# Mutations in a nanobody against a nuclear transport factor 2 family protein

The target was a nuclear transport factor 2 family protein from Actinomycetes, possibly a single domain of it.

Target sequence: MPDLPAPAAQAWDAIDRRDWADLRPLLHPYLHWHDRDVALRGRSHVMAHLADHPTPRPPDEVEVRDGQVYRWVRRLLPRPGVRNR

Starting nanobody (VHH), numbered sequentially along the chain: QVQLVESGGGSVQAGGSLRLSCAASGSLSSFLATAWFRQAPGKGREGVAVIGNKIDYADAVKGRFTISQDNAKNTLYLQMNSLKPEDTAMYYCAASNFYSARRSPFDFALYNYWGQGTQVTVSS

Predicted complex (target, then binder):
């Protein structure tokens, strides 16, 4: 389980379990999804993408609206590797 | 949309205890973070305790204050023990629809829902 607040962690867990019925109500219909260089809009488009790809890494930023994930952002950088130790 | 209302503030002598409550008009479990902030006169607003991906406390209150949340009652609590005069402040309940792995959960700019505050006064 990634180190995310509960609403976002629930969505990530559903993605990892490939439980699309459990995932759908957790996502806002107008979801904004950014996973590095992939940018998608709309819950249905995002779910179709997730079904065809491995479980993504957890996001760096999340926004919820009405208890649903509205923005999901994993940035492409930097390499802190460096990442603050 | 969601309203937060604090209660439980008051005057107490140093060494005393108070328990603050924050009633929400909607579901607290839907937020990505819930927190208590405080502001003393002439000072900036500072984070006290946060429930986010984990529970975090400001160094000044660790071991003395406990944050908790009852999702069935949509209420956030702050138990304050061993109170000191420097704990005197207006205490605010806050909630956030935002999460960032790269920002401190004590950053008040992350919080977009606020109560009106409850005054806590600790006398020597």
């Amino acid at each position: 389980m990634p180190d995310l607040p509960a609403p976002a962690a629930q969505a990530w867990d559903a993605i990892d379990r490939r439980d699309w019925a459990d995932l759908r109500p957790l996502l806002h219909p107008y979801l904004h999804w950014h996973d590095r260089d992939v940018a998608l809009r709309g819950r249905s488009h995002v779910m179709a993408h997730l079904a065809d790809h491995p479980t993504p890494r957890p996001p760096d930023e999340v926004e919820v609206r009405d208890g649903q994930v509205y923005r999901w952002v994993r940035r492409l950088l930097p390499r802190p590797g460096v990442r603050n130790r | 949309q969601v309203q937060l209302v604090e209660s439980g503030g008051g005057s107490v002598q140093a060494g005393g205890s108070l328990r603050l409550s924050c009633a929400a008009s909607g579901s607290l479990s839907s937020f990505l973070a819930t927190a208590w902030f405080r502001q003393a006169p002439g000072k900036g607003r500072e984070g006290v305790a946060v429930i986010g991906n984990k529970i975090d406390y400001a160094d000044a209150v660790k071991g003395r204050f406990t944050i908790s949340q009852d999702n069935a009652k949509n209420t956030l609590y702050l138990q304050m023990n061993s109170l000191k005069p420097e704990d005197t402040a207006m205490y605010y309940c806050a909630a956030s629809n935002f999460y960032s792995a790269r920002r401190s959960p004590f950053d008040f700019a992350l919080y977009n829902y606020w109560g009106q505050g409850t005054q806590v006064t600790v006398s020597s």

All structures and binding outcomes described here were computed predictions, not experimental measurements.

## Trial 1: L32R and N53T

The starting design served as the first reference, and this trial changed its CDR1 and CDR2 together. Binder L32 lay against target P5, P7, V62 and V64. Binder N53 donated a hydrogen bond to target D3 and rested on the loop from D3 to P5.

The double mutant was a far poorer predicted binder and could not be placed on the target with confidence. Arginine would bring a charge to a nonpolar patch of prolines and valines, while threonine would put a branch close to the backbone at position 53. Either could have been responsible.

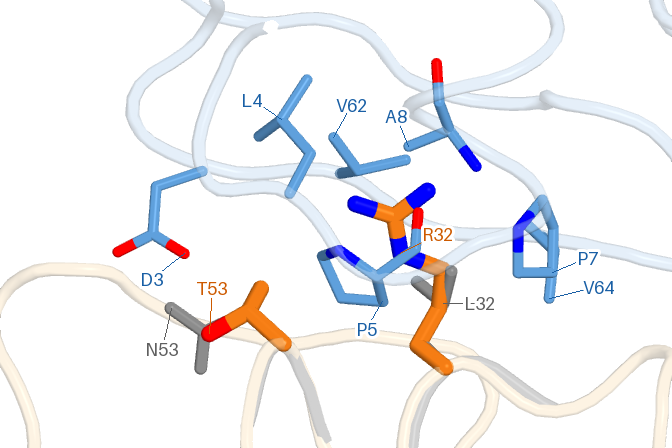
L32R and N53T are laid onto the earlier design's pose near target D3, P5, P7, V62 and V64, with old side chains in gray, new ones in orange and target residues in blue. Each close-up shows one of several predicted models, with close polar atoms joined by dashes; the text goes by what most predictions agree on, which may be fewer bonds.

## Trial 2: Y99G

Binder Y99, in CDR3, packed against target L4, P5 and V62, and its backbone was hydrogen-bonded to that of V62. The mutation replaced it with glycine.

Predicted binding was greatly reduced, and no reliable pose emerged. Glycine can still make backbone hydrogen bonds, so the result suggested that the side chain mattered too. Removing the ring probably left nonpolar target surface uncovered and made CDR3 more flexible.

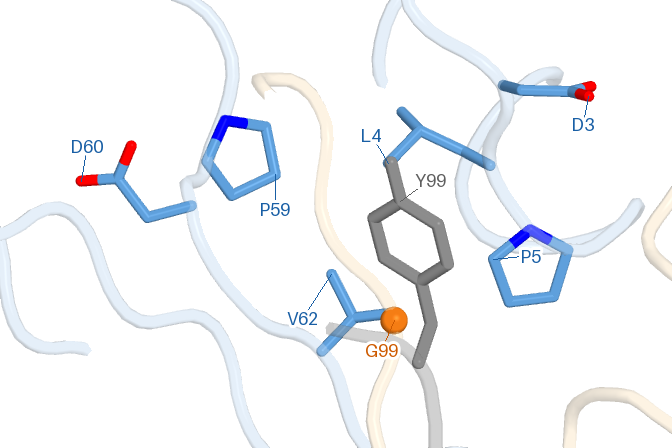
Y99G is shown with target D3, L4, P5, P59, D60 and V62.

## Trial 3: N53D and F98H

Binder N53, the hydrogen-bond partner of target D3, became aspartate. In CDR3, binder F98, which lay against target E63, became histidine.

This pair ranked far lower than the reference, and its position on the target was uncertain. Aspartate resembles asparagine in shape, but it lacks the amide donor and would face the negative charge of D3 with one of its own. Histidine offers a smaller, more polar ring than phenylalanine. The trial could not separate these possible costs.

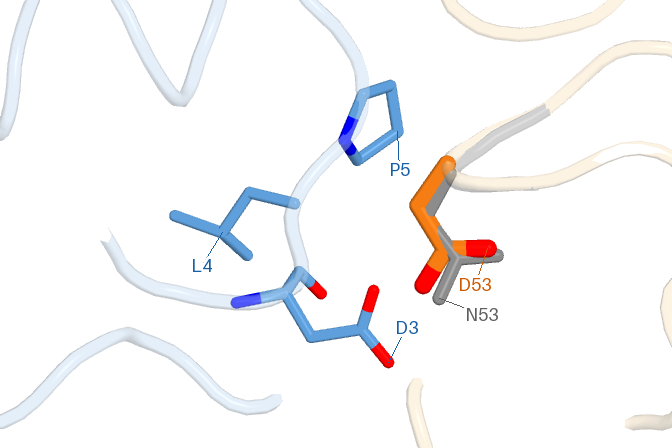
N53D is laid onto the earlier design's pose beside target D3, L4 and P5.

## Trial 4: L32F

Binder L32 was mutated alone, to phenylalanine. The leucine had touched target P5, the helical P7, and the strand residues V62 and V64.

The predicted effect was strongly negative, with no dependable model of the complex. Both residues are hydrophobic, so shape was the likelier cause. A broad, rigid ring may not have fitted where leucine sat between the prolines and valines. The starting design remained the reference.

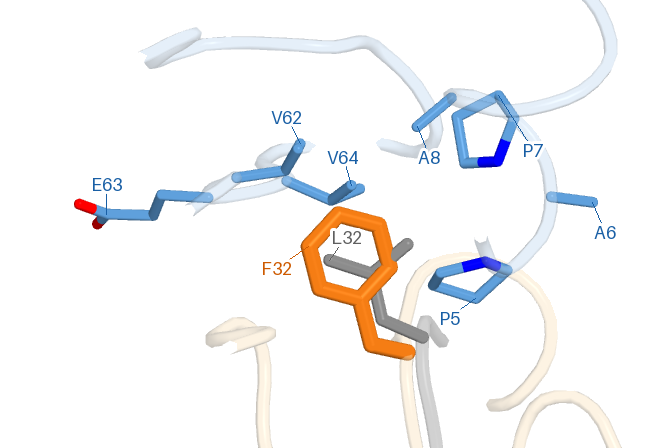
L32F appears with target P5 to A8 and V62 to V64.

## Trial 5: Y99W

Tryptophan replaced binder Y99, whose ring had contacted target L4, P5 and V62.

The variant was a better predicted binder. W99 kept those contacts and the backbone hydrogen bond with V62, and it also reached target D60 and E61. The larger indole ring probably covered more of the surface between the target's N-terminal loop and its strand. Y99W was carried forward in the new reference.

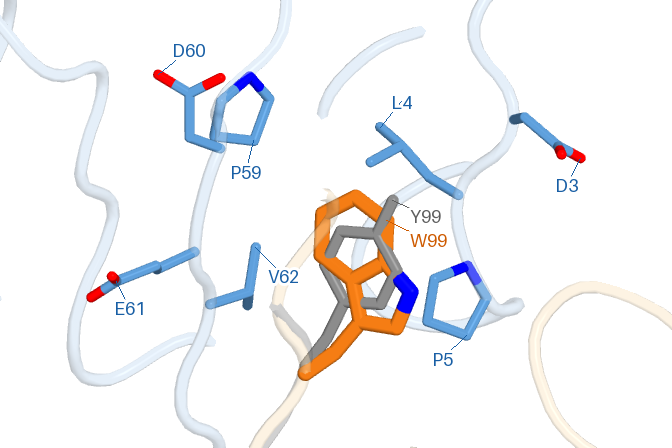
Y99W is drawn among target D3 to P5 and P59 to V62.

## Trial 6: L32F with W99 present

Phenylalanine was tried at binder position 32 again, now alongside W99. In this reference, L32 packed against target P5 and V64.

Predicted binding fell sharply. This time the complex could be modelled, and F32 touched P5 but no longer V64. The larger side chain thus made less contact, which supported the idea that the ring was a poor match for this patch. Leucine was kept.

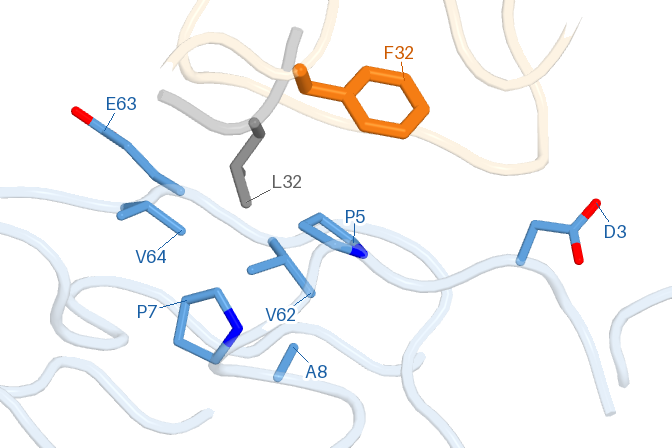
L32F is shown near target P5, P7, A8 and V62 to V64.

## Trial 7: N53S

Binder N53 was shortened to serine. In the reference, the asparagine's contacts were confined to target D3, with hydrogen bonds to both its side chain and its backbone.

The mutant ranked higher and became the reference. S53 gave up the bond to the backbone but kept the one to the D3 side chain, and it also packed against L4 and P5. A small hydroxyl donor may have let CDR2 settle closer to the target loop while still satisfying the aspartate.

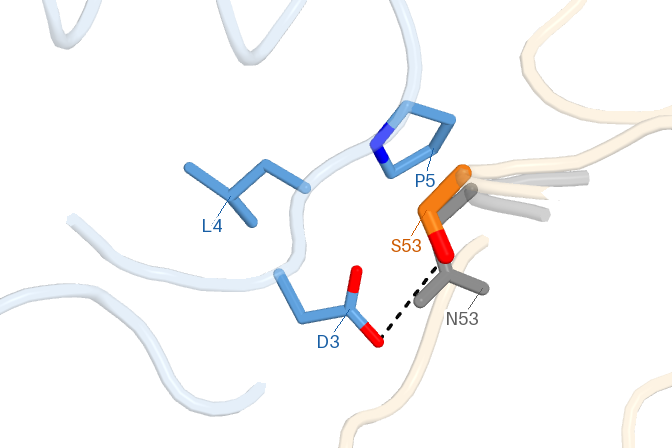
N53S is seen beside target D3, L4 and P5.

## Trial 8: S53N and W99I

Binder S53, which bonded to target D3 and lay along D3 to P5, reverted to asparagine. Binder W99 became isoleucine. The tryptophan had covered target L4, P5, D60 and E61 and paired with V62 through its backbone.

The result was a much poorer predicted binder with no trustworthy pose. The design from trial 5 also carried N53, had a defined pose, and differed from this variant only at position 99, so the loss of the pose pointed to W99I. Isoleucine is hydrophobic, but it probably lacked the reach and flat face of an aromatic ring. Neither mutation was retained.

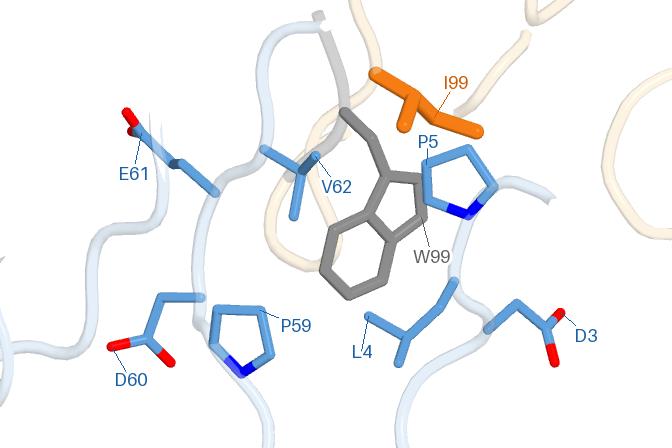
W99I is shown with target D3 to P5 and P59 to V62.

## Trial 9: I55T

Binder I55, in CDR2, had no consistent contact with the target. It was replaced by threonine, which is similarly branched but smaller and polar.

Predicted binding was essentially unchanged. T55 also stayed clear of the target, which probably explained why the change in polarity mattered so little. The reference kept I55.

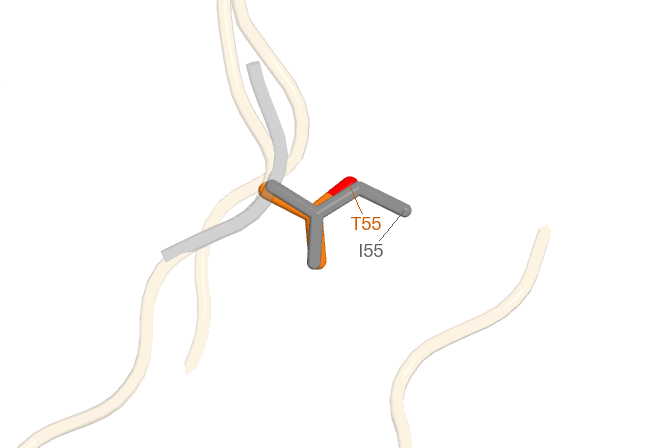
I55T is shown with no target residue close enough to be drawn.

## Trial 10: F98N

Binder F98, which packed against target E63, was changed on its own to asparagine.

The predicted effect was negative and large. N98 only grazed target V62, E63 and R71, and the nanobody shifted on the target. Binder L32 lost its contact with V62, while binder S53 lost both its hydrogen bond and its packing with D3. Glutamate has nonpolar carbons beneath its charged tip, and the phenyl ring may have rested on these, steadying the whole pose in a way that a small amide could not.

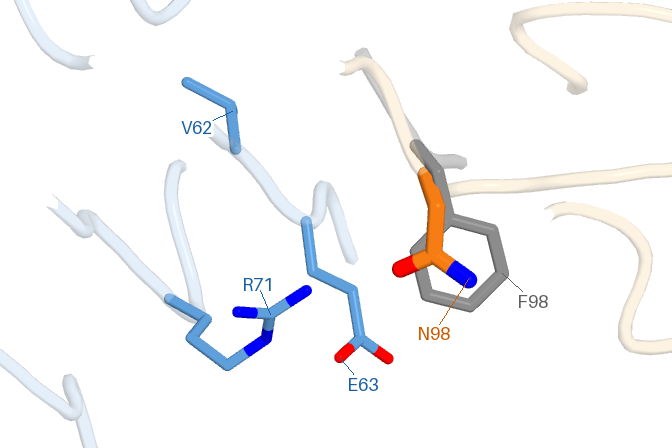
F98N is drawn with target V62, E63 and R71.

## Trial 11: S30G and G52A

This trial changed positions at the margin of the interface. Binder S30, in CDR1, brushed target P7, V64, D66 and G67, and binder G52, in CDR2, lightly touched target P5.

Predicted binding improved, and both mutations entered the reference. The new residues remained marginal, with G30 grazing P7, V64 and G67 and A52 grazing P5. The clearer changes were elsewhere. Binder W99 gained a hydrogen bond to the backbone of target D3 and new packing against D3 and P59, while binder S53 lost contact with L4.

Glycine frees a backbone and alanine restricts it, so small adjustments of the loops may have seated the tryptophan better. The benefit could not be assigned to either mutation alone.

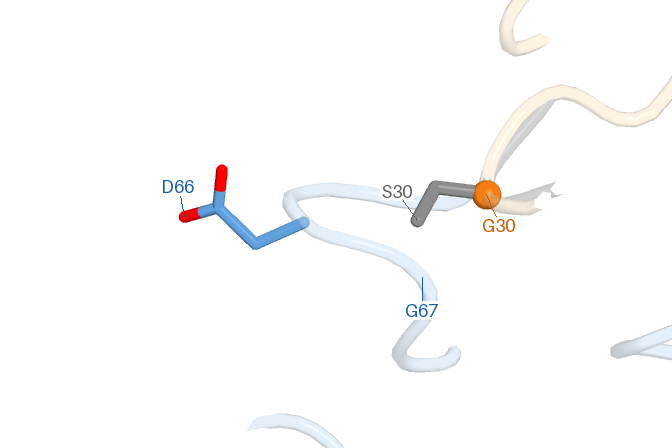
S30G is shown near target D66 and G67.

## Trial 12: S53R

Arginine replaced binder S53, which was hydrogen-bonded to target D3 and packed against D3 and P5.

The variant ranked lower, and serine was kept. R53 formed a salt bridge with D3 and still packed against it, but it no longer touched P5. Binder N97 gained a hydrogen bond to the backbone of target V64, whereas binder L32 lost V62 and binder W99 lost P59. An exposed salt bridge often contributes little because it competes with water, and here it apparently did not make up for the packing lost in accommodating a long side chain.

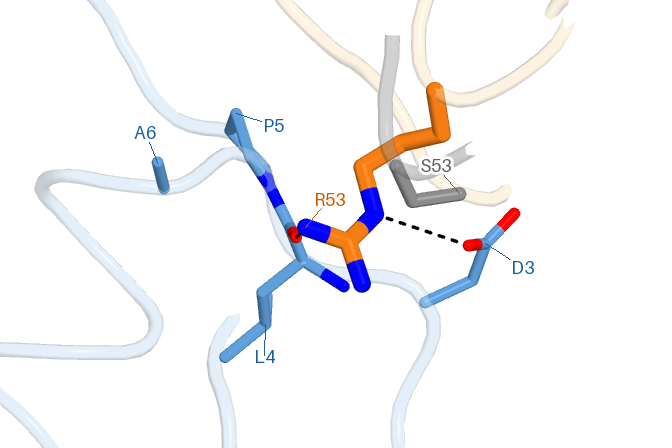
S53R appears beside target D3, L4, P5 and A6.

## Trial 13: L32M

Binder L32, in contact with target P5, P7, V62 and V64, was changed to methionine.

The mutant ranked about level with the reference. M32 preserved all of leucine's contacts and extended to target A8, although binder W99 stopped packing against D3. A flexible, nonpolar chain could presumably adapt to the patch where phenylalanine's rigid ring could not. With no clear predicted gain, L32 stayed.

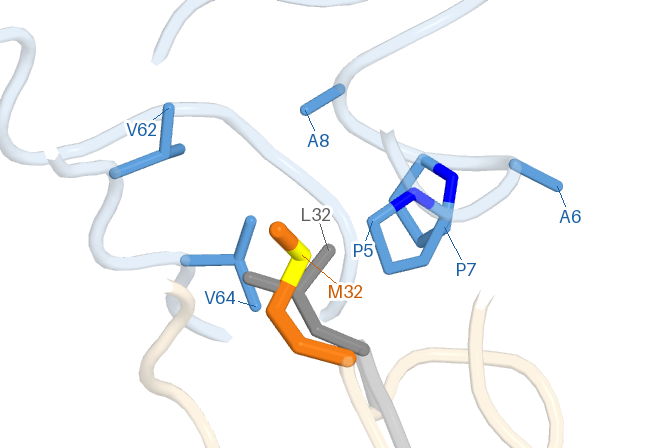
L32M is shown with target P5 to A8, V62 and V64.

## Trial 14: W99G

Binder W99 was replaced by glycine. By this stage the tryptophan spanned target D3 to P5 and P59 to V62, with hydrogen bonds to the backbones of D3 and V62.

Predicted binding was severely reduced, and the complex had no well-defined arrangement. The result echoed Y99G and suggested that the changes adopted in CDR1 and CDR2 could not compensate for an absent ring at position 99.

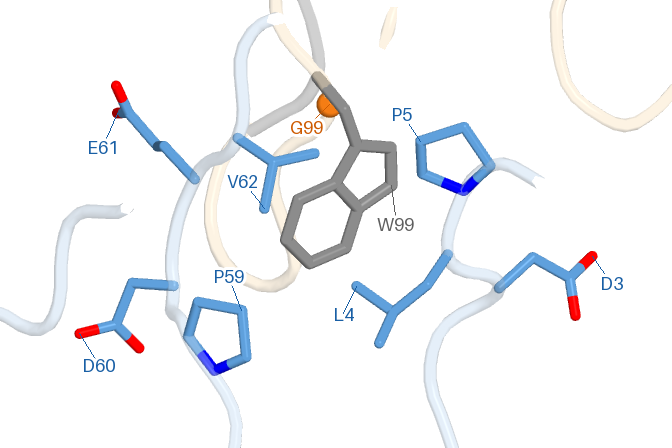
W99G is drawn among target D3 to P5 and P59 to V62.

## Trial 15: F98N with G30 and A52 present

Asparagine was tried again at binder position 98, in the reference that now included G30 and A52. F98 still lay against target E63.

This variant ranked far lower. N98 made only glancing contact with target V62, E63 and R71. Packing was also lost between binder L32 and target V62, binder S53 and target D3, and binder W99 and target P59. Similar losses in both backgrounds suggested that F98 supported the interface well beyond its own contact.

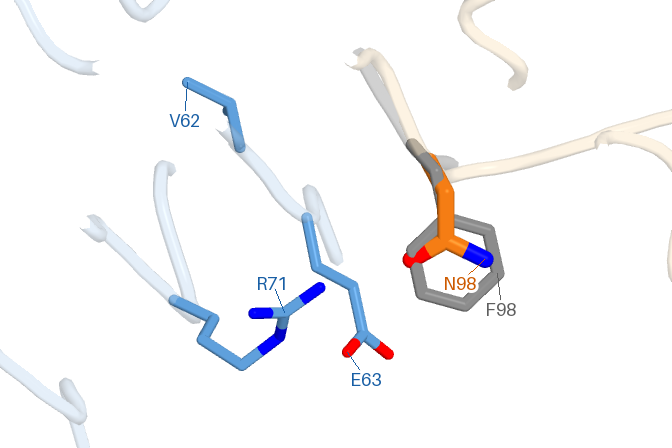
F98N is seen near target V62, E63 and R71.

## Trial 16: W99N

Binder W99, which bridged the target's D3 to P5 loop and its P59 to V62 segment, was mutated to asparagine.

The predicted effect was strongly negative, and the nanobody could not be confidently positioned. Asparagine can donate a hydrogen bond, as the indole does, but it is short and polar. It probably could neither span the two segments nor cover their nonpolar surfaces. W99 was retained.

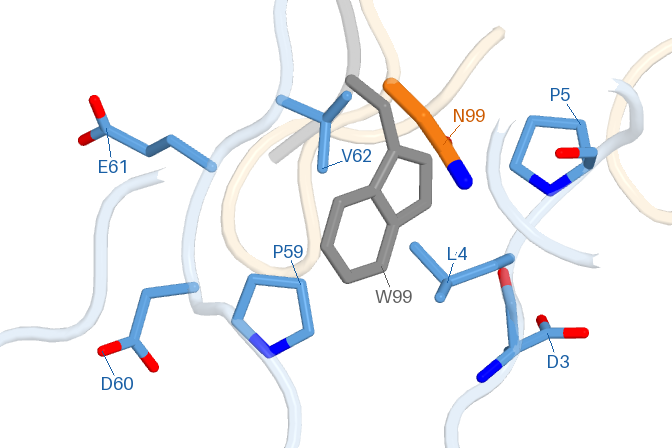
W99N is laid onto the earlier design's pose among target D3 to P5 and P59 to V62.

## The final design

The best design was the reference established in trial 11, carrying S30G, G52A, N53S and Y99W. It was a far better predicted binder than the starting nanobody, and its interface was modelled with confidence.

Final sequence: QVQLVESGGGSVQAGGSLRLSCAASGSLSGFLATAWFRQAPGKGREGVAVIASKIDYADAVKGRFTISQDNAKNTLYLQMNSLKPEDTAMYYCAASNFWSARRSPFDFALYNYWGQGTQVTVSS

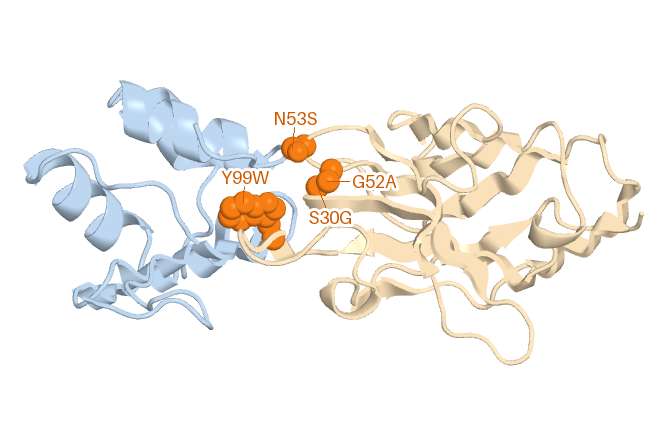
The whole final complex is shown with the target in pale blue, the binder in pale orange and the side chains that differ from the start as orange spheres.

## What this target wants from a binder

The predictions favored a binder that engaged both the target's D60 to V64 strand and its N-terminal loop. Binder N97, W99 and A101 paired backbone to backbone with target V64, V62 and D60, respectively, although positions 97 and 101 were never varied. Position 99 called for a large aromatic side chain, with tryptophan ahead of tyrosine. Phenylalanine at position 98, against target E63, appeared to steady the pose.

At binder position 32, the models favored leucine or methionine against the target's prolines and valines. At position 53, serine suited target D3 best, probably as a small hydrogen-bond donor. G30 and A52 helped as a pair, and position 55 tolerated threonine.

The predictions argued against glycine, isoleucine or asparagine at position 99, asparagine at 98, phenylalanine at 32, and arginine at 53 despite its salt bridge. R32, T53, D53 and H98 appeared only in double mutants that ranked far lower, so their individual effects remained uncertain.